The target is a protein tyrosine phosphatase.

Target sequence: MERWFHPSVSGVDAEKLLLERGFDGSFLARLSSSNPGAFTLSVRRGKEVTHIKIQNNGDFFDLYGGEKFATLSELVQYYMENGGQLKEKNGQIIELKQPLICAEPTTER

Starting minibinder sequence: GLDDIFLVLDVHYFEDENGKPMIAFFFLPEDSEDDDNFYVIKYYVNSDDPKDISKDEYERLKREAERKAKEIILKNQ

Modelled complex:
Amino acid sequence: MERWFHPSVSGVDAEKLLLERGFDGSFLARLSSSNPGAFTLSVRRGKEVTHIKIQNNGDFFDLYGGEKFATLSELVQYYMENGGQLKEKNGQIIELKQPLICAEPTTER
Amino acid sequence: GLDDIFLVLDVHYFEDENGKPMIAFFFLPEDSEDDDNFYVIKYYVNSDDPKDISKDEYERLKREAERKAKEIILKNQ
Repeated sequence: MERWFHPSVSGVDAEKLLLERGFDGSFLARLSSSNPGAFTLSVRRGKEVTHIKIQNNGDFFDLYGGEKFATLSELVQYYMENGGQLKEKNGQIIELKQPLICAEPTTER
Repeated sequence: GLDDIFLVLDVHYFEDENGKPMIAFFFLPEDSEDDDNFYVIKYYVNSDDPKDISKDEYERLKREAERKAKEIILKNQ
């Protein structure tokens, strides 16, 4: 069960959640609105949040380059364990340090 | 046209990695179909409680954020 996956969160919501509840290296994964069936990884670095598109072409998952993975979970695990491997286009290193856990629905007692 | 560049979507108060208070302004281009096609512009605030920033400081920061957002959008054309 992958609690870092937030199926109902938009990019704006992801930014707000990571700024409100996250810290440096907090991240989540979410559905892409622009590419159905694909995902987006949202990662906090300091006071900034970066949104990184995840390719899912039916054969593998990747970040439109780099290592290829059979599953989204393997992709996330790899980048959590290999902190220097994820970079923005400007060369800044982004680290996946801790997942932002998807909150369960609130139930009244 | 330039008058249709963006909408102010939201304002969010948060703290940086050192606990210093900040404000974030969210802008969405009016014709956006991509939920990642928004801009966030952030400033430090002069208050220990970011919800209590003065109206003058808020309006100044909002105007600066709007100018910055327009600049970014034009640069990306």

All structures and binding effects described here come from computation, with nothing measured in the laboratory.

The first candidate carries Asp35Gln. In the starting design, this binder loop aspartate forms a salt bridge with the target's Arg30, and it rests against and hydrogen bonds to the target's Ser33. Predicted binding is greatly reduced, and the model finds no reliable placement for the binder. Glutamine can still hydrogen bond, but it is longer and uncharged, which suggests that the site favors a short acidic side chain. The starting design remains the current lead.

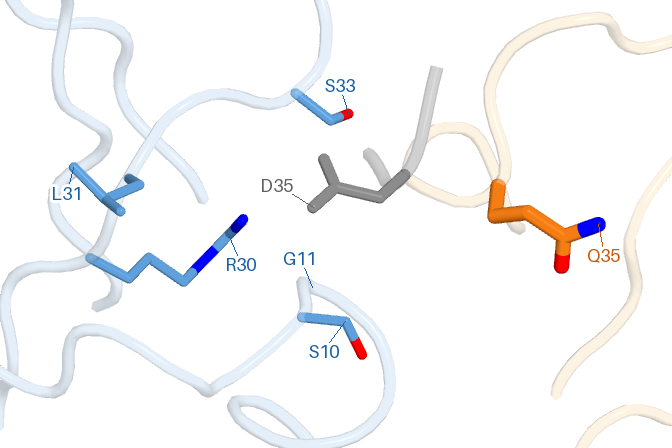
Asp35Gln overlaid on the earlier pose, with the old side chain in gray, the new one in orange, and target residues including Arg30 and Ser33 in blue. Only one of the repeated predictions is pictured each time, with dashes for its possible hydrogen bonds; the text follows the consensus of the predictions, so the two can differ.

The next candidate combines Phe26His and Asp36Leu. Phe26, on the binder's second strand, lies against the target's Val12, Glu15 and Lys16, while the loop residue Asp36 forms salt bridges with the target's Arg30 and Lys53. This candidate is far less likely to bind, by the model, and its contacts cannot be assigned. Histidine makes a hydrophobic contact more polar and leucine removes a charge, so either could be responsible.

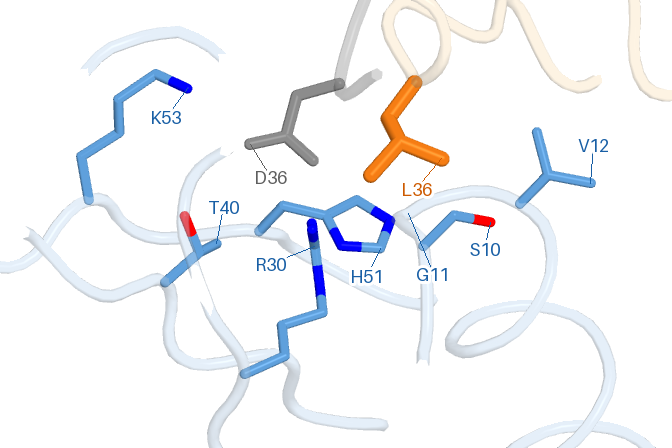
Asp36Leu laid onto the earlier pose, near the target's Arg30, Thr40 and Lys53.

Glu17Lys and Asp35Trp change two binder loop positions. Glu17 sits against the target's Gly46, and Asp35 engages the target's Arg30 and Ser33. The pair is predicted to bind much more weakly, and no trustworthy complex emerges. Placing a bulky, neutral ring where an acid meets arginine is a plausible cause, although the charge reversal at position 17 may also contribute.

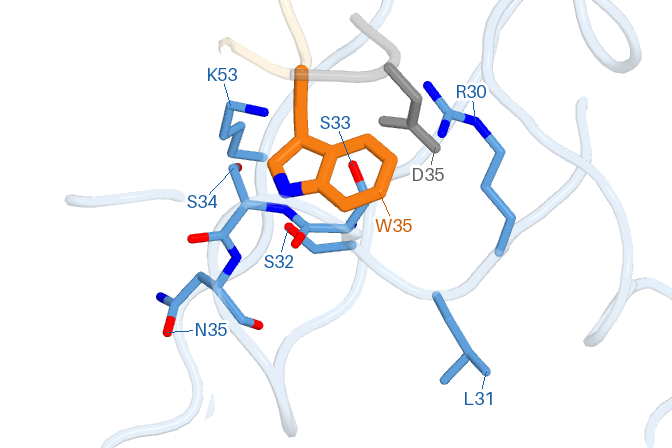
Asp35Trp superimposed on the earlier pose beside the target's Arg30, Ser33 and Ser34.

His12Gly removes a side chain on the binder's first strand that lies against Lys16 and Glu20 of the target's helix. Predicted binding is improved, and this candidate becomes the current lead. Gly12 only grazes the target's Glu20, and the binder's Lys42 loses its salt bridge to the target's Glu15. These contacts do not explain the gain, though the histidine ring may be an awkward fit here.

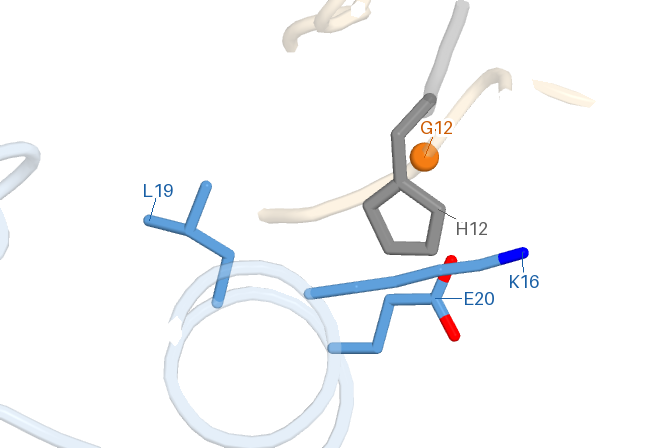
His12Gly beside the target's Lys16, Leu19 and Glu20.

With Gly12 carried forward, the next candidate adds Asp16Lys and Asp36Gly. The binder's Asp16, on the first strand, brushes the target's Arg44, while Asp36 pairs with the target's Arg30 and Lys53. The result is far inferior by the score, with no dependable bound arrangement. Both mutations take negative charge away from basic target residues, a likely cost that cannot be divided between them.

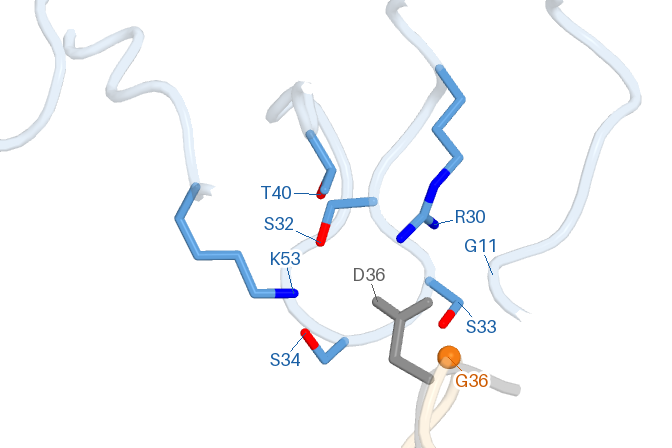
Asp36Gly overlaid on the earlier pose near the target's Arg30 and Lys53.

Asp10Phe comes together with Lys42Arg. The binder's loop residue Asp10 forms a salt bridge with the target's Lys16. Lys42, on the third strand, touches the target's Leu19 and pairs with its Glu48. Predicted binding is sharply reduced, and the model cannot settle on a pose. Phenylalanine cannot form the salt bridge, while arginine keeps its site's charge but has a broader tip, so lost attraction and poor fit are both possible.

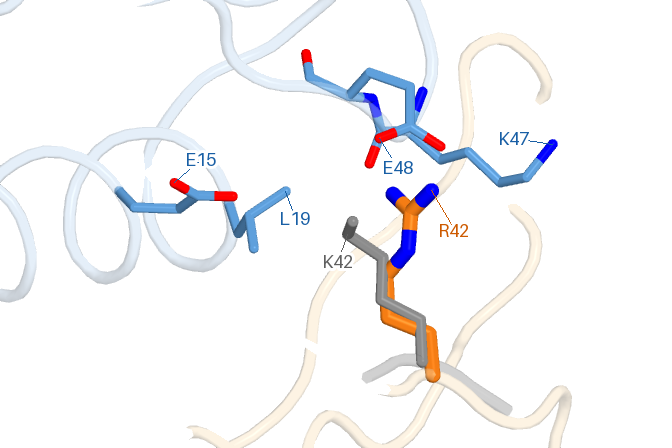
Lys42Arg placed on the earlier pose among the target's Glu15, Leu19, Lys47 and Glu48.

Another candidate pairs Gly12Lys with Arg60Lys. Gly12 makes only glancing contact with the target's Glu20, and Arg60, in the binder's helix, has no persistent target contact. It is predicted to bind far more weakly and has no reliable pose. Lysine at position 12 might be repelled by the target's nearby Lys16, but an effect of the helix mutation is not excluded.

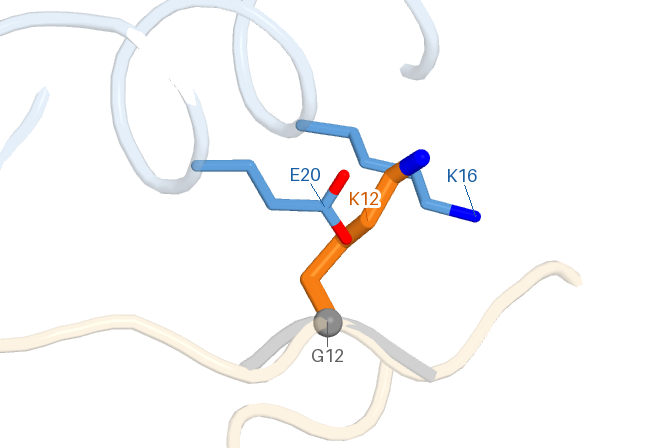
Gly12Lys laid onto the earlier pose next to the target's Lys16 and Glu20.

Asp34Gln and Asp35Thr alter neighboring binder loop residues. In the current lead, Asp34 rests on the target's Ser34, and Asp35 touches and hydrogen bonds to its Ser33. By the model, this candidate is much less likely to bind, and its placement is uncertain. Both replacements are polar but neutral, suggesting that polarity alone cannot stand in for the loop's negative charge.

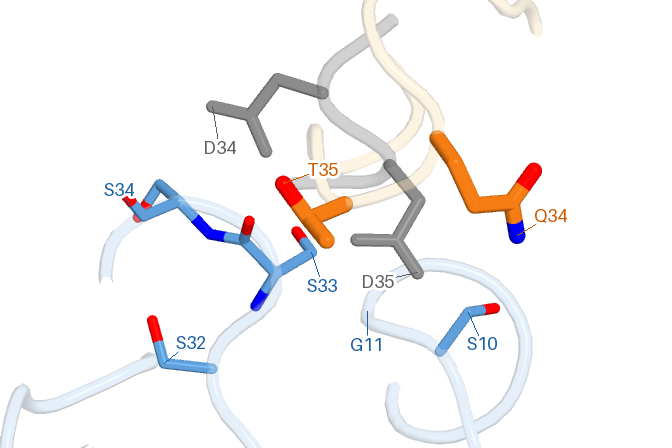
Asp34Gln and Asp35Thr overlaid on the earlier pose by the target's Ser33 and Ser34.

Phe14Glu and Glu15Gln both fall on the binder's first strand. Phe14 lies against the target's Leu19 and Lys47, and the binder's Glu15 makes a backbone hydrogen bond with the target's Arg44. The candidate is far inferior by the score, and no convincing interface forms. A backbone bond need not depend on the side chain, so exchanging the aromatic ring for a charge is the likelier cause, though it is not isolated here.

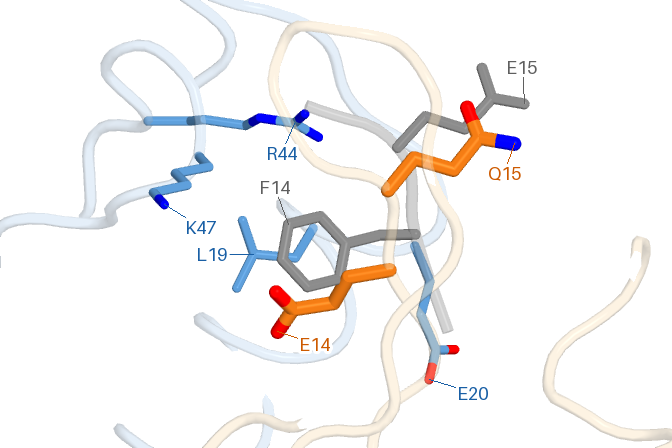
Phe14Glu and Glu15Gln with the target's Leu19, Arg44 and Lys47.

Glu33Tyr changes a binder loop residue that has no steady contact with the target. Predicted binding is essentially unchanged, and the mutation is not kept. The tyrosine just skims the target's Ser34. This acid therefore seems dispensable, probably because it has no charged partner on the target.

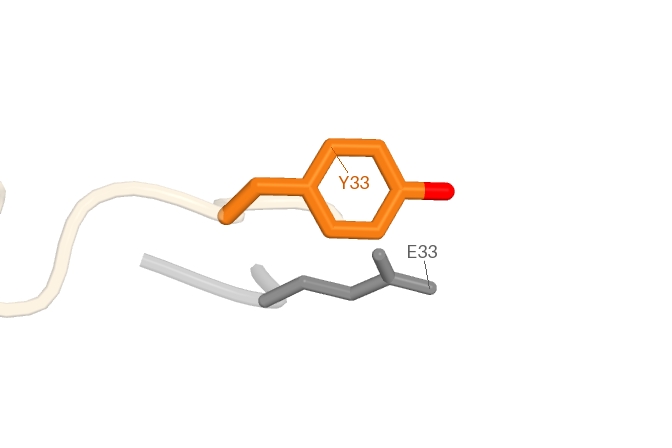
Glu33Tyr, with no target residue close enough to be drawn.

The next candidate carries Glu17Asp and Phe26Arg. The binder's Glu17 lightly touches the target's Gly46 and Lys47, while Phe26 covers Val12, Glu15 and Lys16 on the target's helix. Predicted binding is greatly reduced, leaving no pose to trust. Arginine is probably a poor substitute for a ring lying on valine and the carbon stems of charged residues, although shortening residue 17 could matter too.

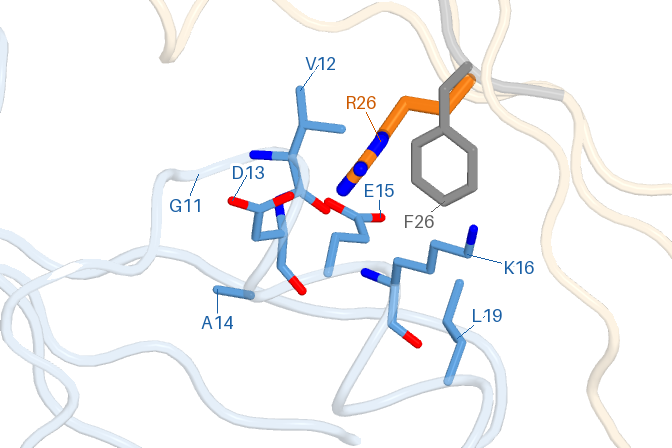
Phe26Arg superimposed on the earlier pose against the target's Val12, Glu15 and Lys16.

Asp34Ser and Asp36Met return to the binder's acidic loop, where Asp34 contacts the target's Ser34 and Asp36 bridges its Arg30 and Lys53. This candidate is predicted to bind much more weakly, and the model cannot place it with confidence. Neither replacement can form a salt bridge, which again points to lost charge pairing.

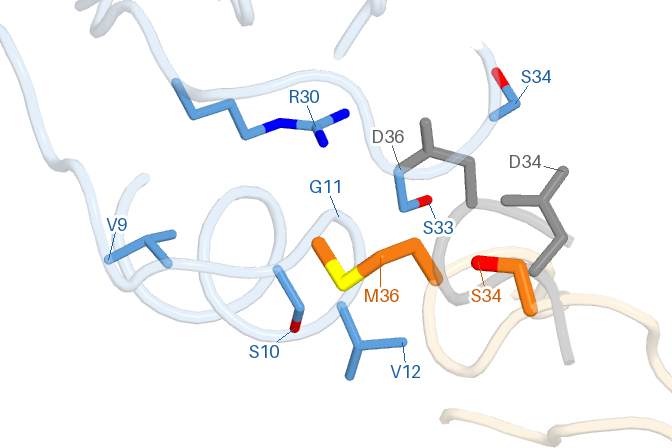
Asp34Ser and Asp36Met laid onto the earlier pose near the target's Arg30, Ser33 and Ser34.

Phe14Leu, on its own, replaces the binder ring that meets the target's Leu19 and Lys47. The candidate is far less likely to bind, by the model, and yields no dependable complex. Since leucine is also hydrophobic, the position appears to need more than a nonpolar group, perhaps the size or flat face of phenylalanine.

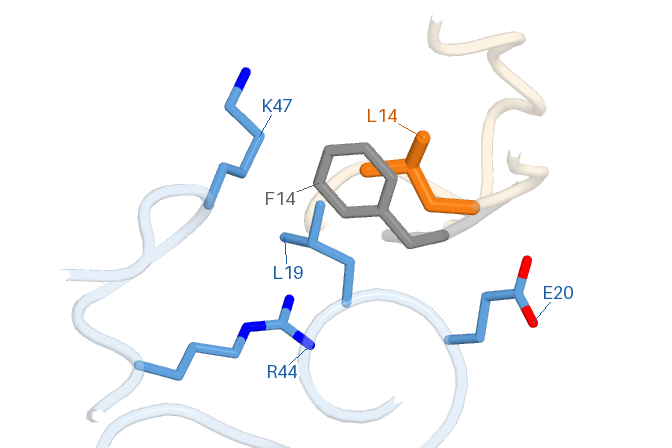
Phe14Leu beside the target's Leu19 and Lys47.

Asp36Leu is now tried alone, replacing the binder acid that pairs with the target's Arg30 and Lys53. Predicted binding is severely reduced, with no reliable pose. This mutation is thus damaging even without Phe26His. Leucine branches much as aspartate does but has no charge, so the missing salt bridges are the likely reason, consistent with the glycine and methionine candidates.

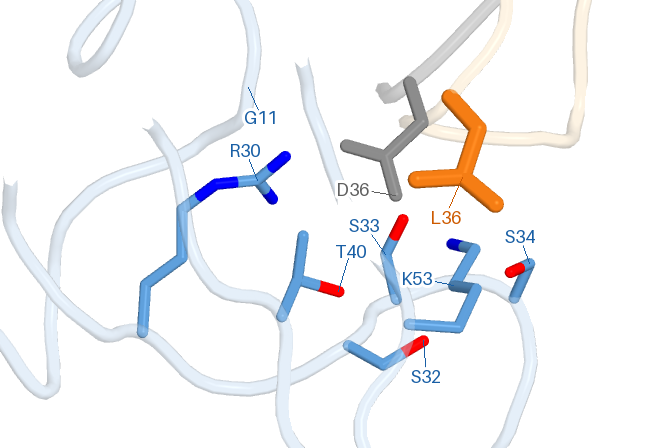
Asp36Leu overlaid on the earlier pose with the target's Arg30, Ser33 and Lys53.

Leu9Val and Val11Pro flank Asp10 in the loop before the binder's first strand. Leu9 grazes the target's Val12, and Val11 brushes its Lys16 and Glu20. The candidate is predicted to bind more tightly and becomes the current lead, keeping Gly12. Val9 has no steady target contact, while Pro11 retains the light contacts of the valine it replaces. The binder's Asp10 trades its packing and salt bridge with the target's Lys16 for a backbone hydrogen bond, and the binder's Leu28 now rests on the target's Val12. Proline restricts the backbone and may hold the loop in a favorable shape, but neither mutation can be credited alone.

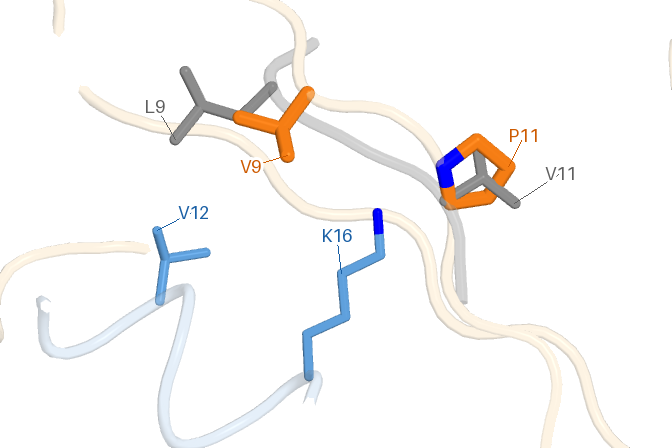
Leu9Val and Val11Pro near the target's Val12 and Lys16.

On this background come Gly12Gln and Ile41Phe. The binder's Gly12 barely reaches the target's Lys16 and Glu20, and Ile41, on the third strand, has no lasting target contact. The candidate is superior by the score and takes over as the current lead. Gln12 lies against the target's Lys16, while Phe41 still makes no steady contact. The binder's Tyr13 loses a backbone hydrogen bond to the target's Glu20, and its Val40 no longer packs against the target's Glu15. Flexible, neutral glutamine may offer contact without histidine's rigid ring or lysine's charge. Phe41 could instead act through the binder's own fold, and the two effects are not separated.

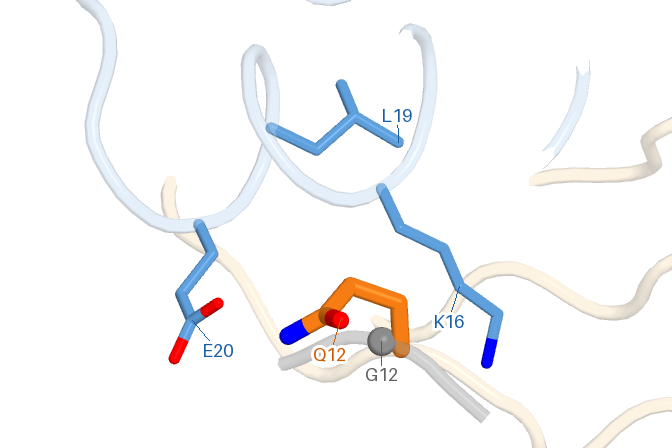
Gly12Gln beside the target's Lys16, Leu19 and Glu20.

This candidate is the best overall and is predicted to bind far more tightly than the starting design, with a confidently modelled interface. It differs from the start by Leu9Val, Val11Pro, His12Gln and Ile41Phe.

Final sequence: GLDDIFLVVDPQYFEDENGKPMIAFFFLPEDSEDDDNFYVFKYYVNSDDPKDISKDEYERLKREAERKAKEIILKNQ

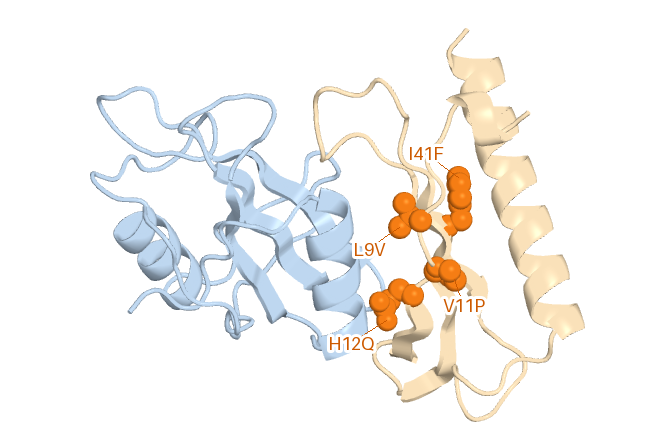
The whole final complex, with the target in pale blue, the binder in pale orange, and side chains that differ from the start as orange spheres.

Against this target, the predictions favor an acidic binder loop with aspartates at positions 34 to 36, facing the target's Arg30, Lys53, Ser33 and Ser34. Single mutations support Asp35 and Asp36 directly, whereas Asp34 is changed only in combination. The predictions also favor aromatic packing along the target's helix, with the binder's Phe14 on the target's Leu19 and nearby Lys47, and its Phe26 and Phe38 around the target's Val12 and Glu15. That evidence is strongest for Phe14, comes from paired mutations for Phe26, and rests on modelled contacts alone for Phe38. The binder's Lys42 adds salt bridges to the target's Glu15 and Glu48, and the first strand makes a backbone hydrogen bond with the target's Arg44.

The predicted gains come from changes outside that core: glycine or glutamine at binder position 12, the latter together with Phe41, and Val9 together with Pro11. The predictions argue against neutralizing Asp35 or Asp36 and against trading Phe14 for a smaller aliphatic side chain. Less certainly, they also disfavor polar or charged replacements for Phe14 and Phe26, and positive charge beside the target's Lys16.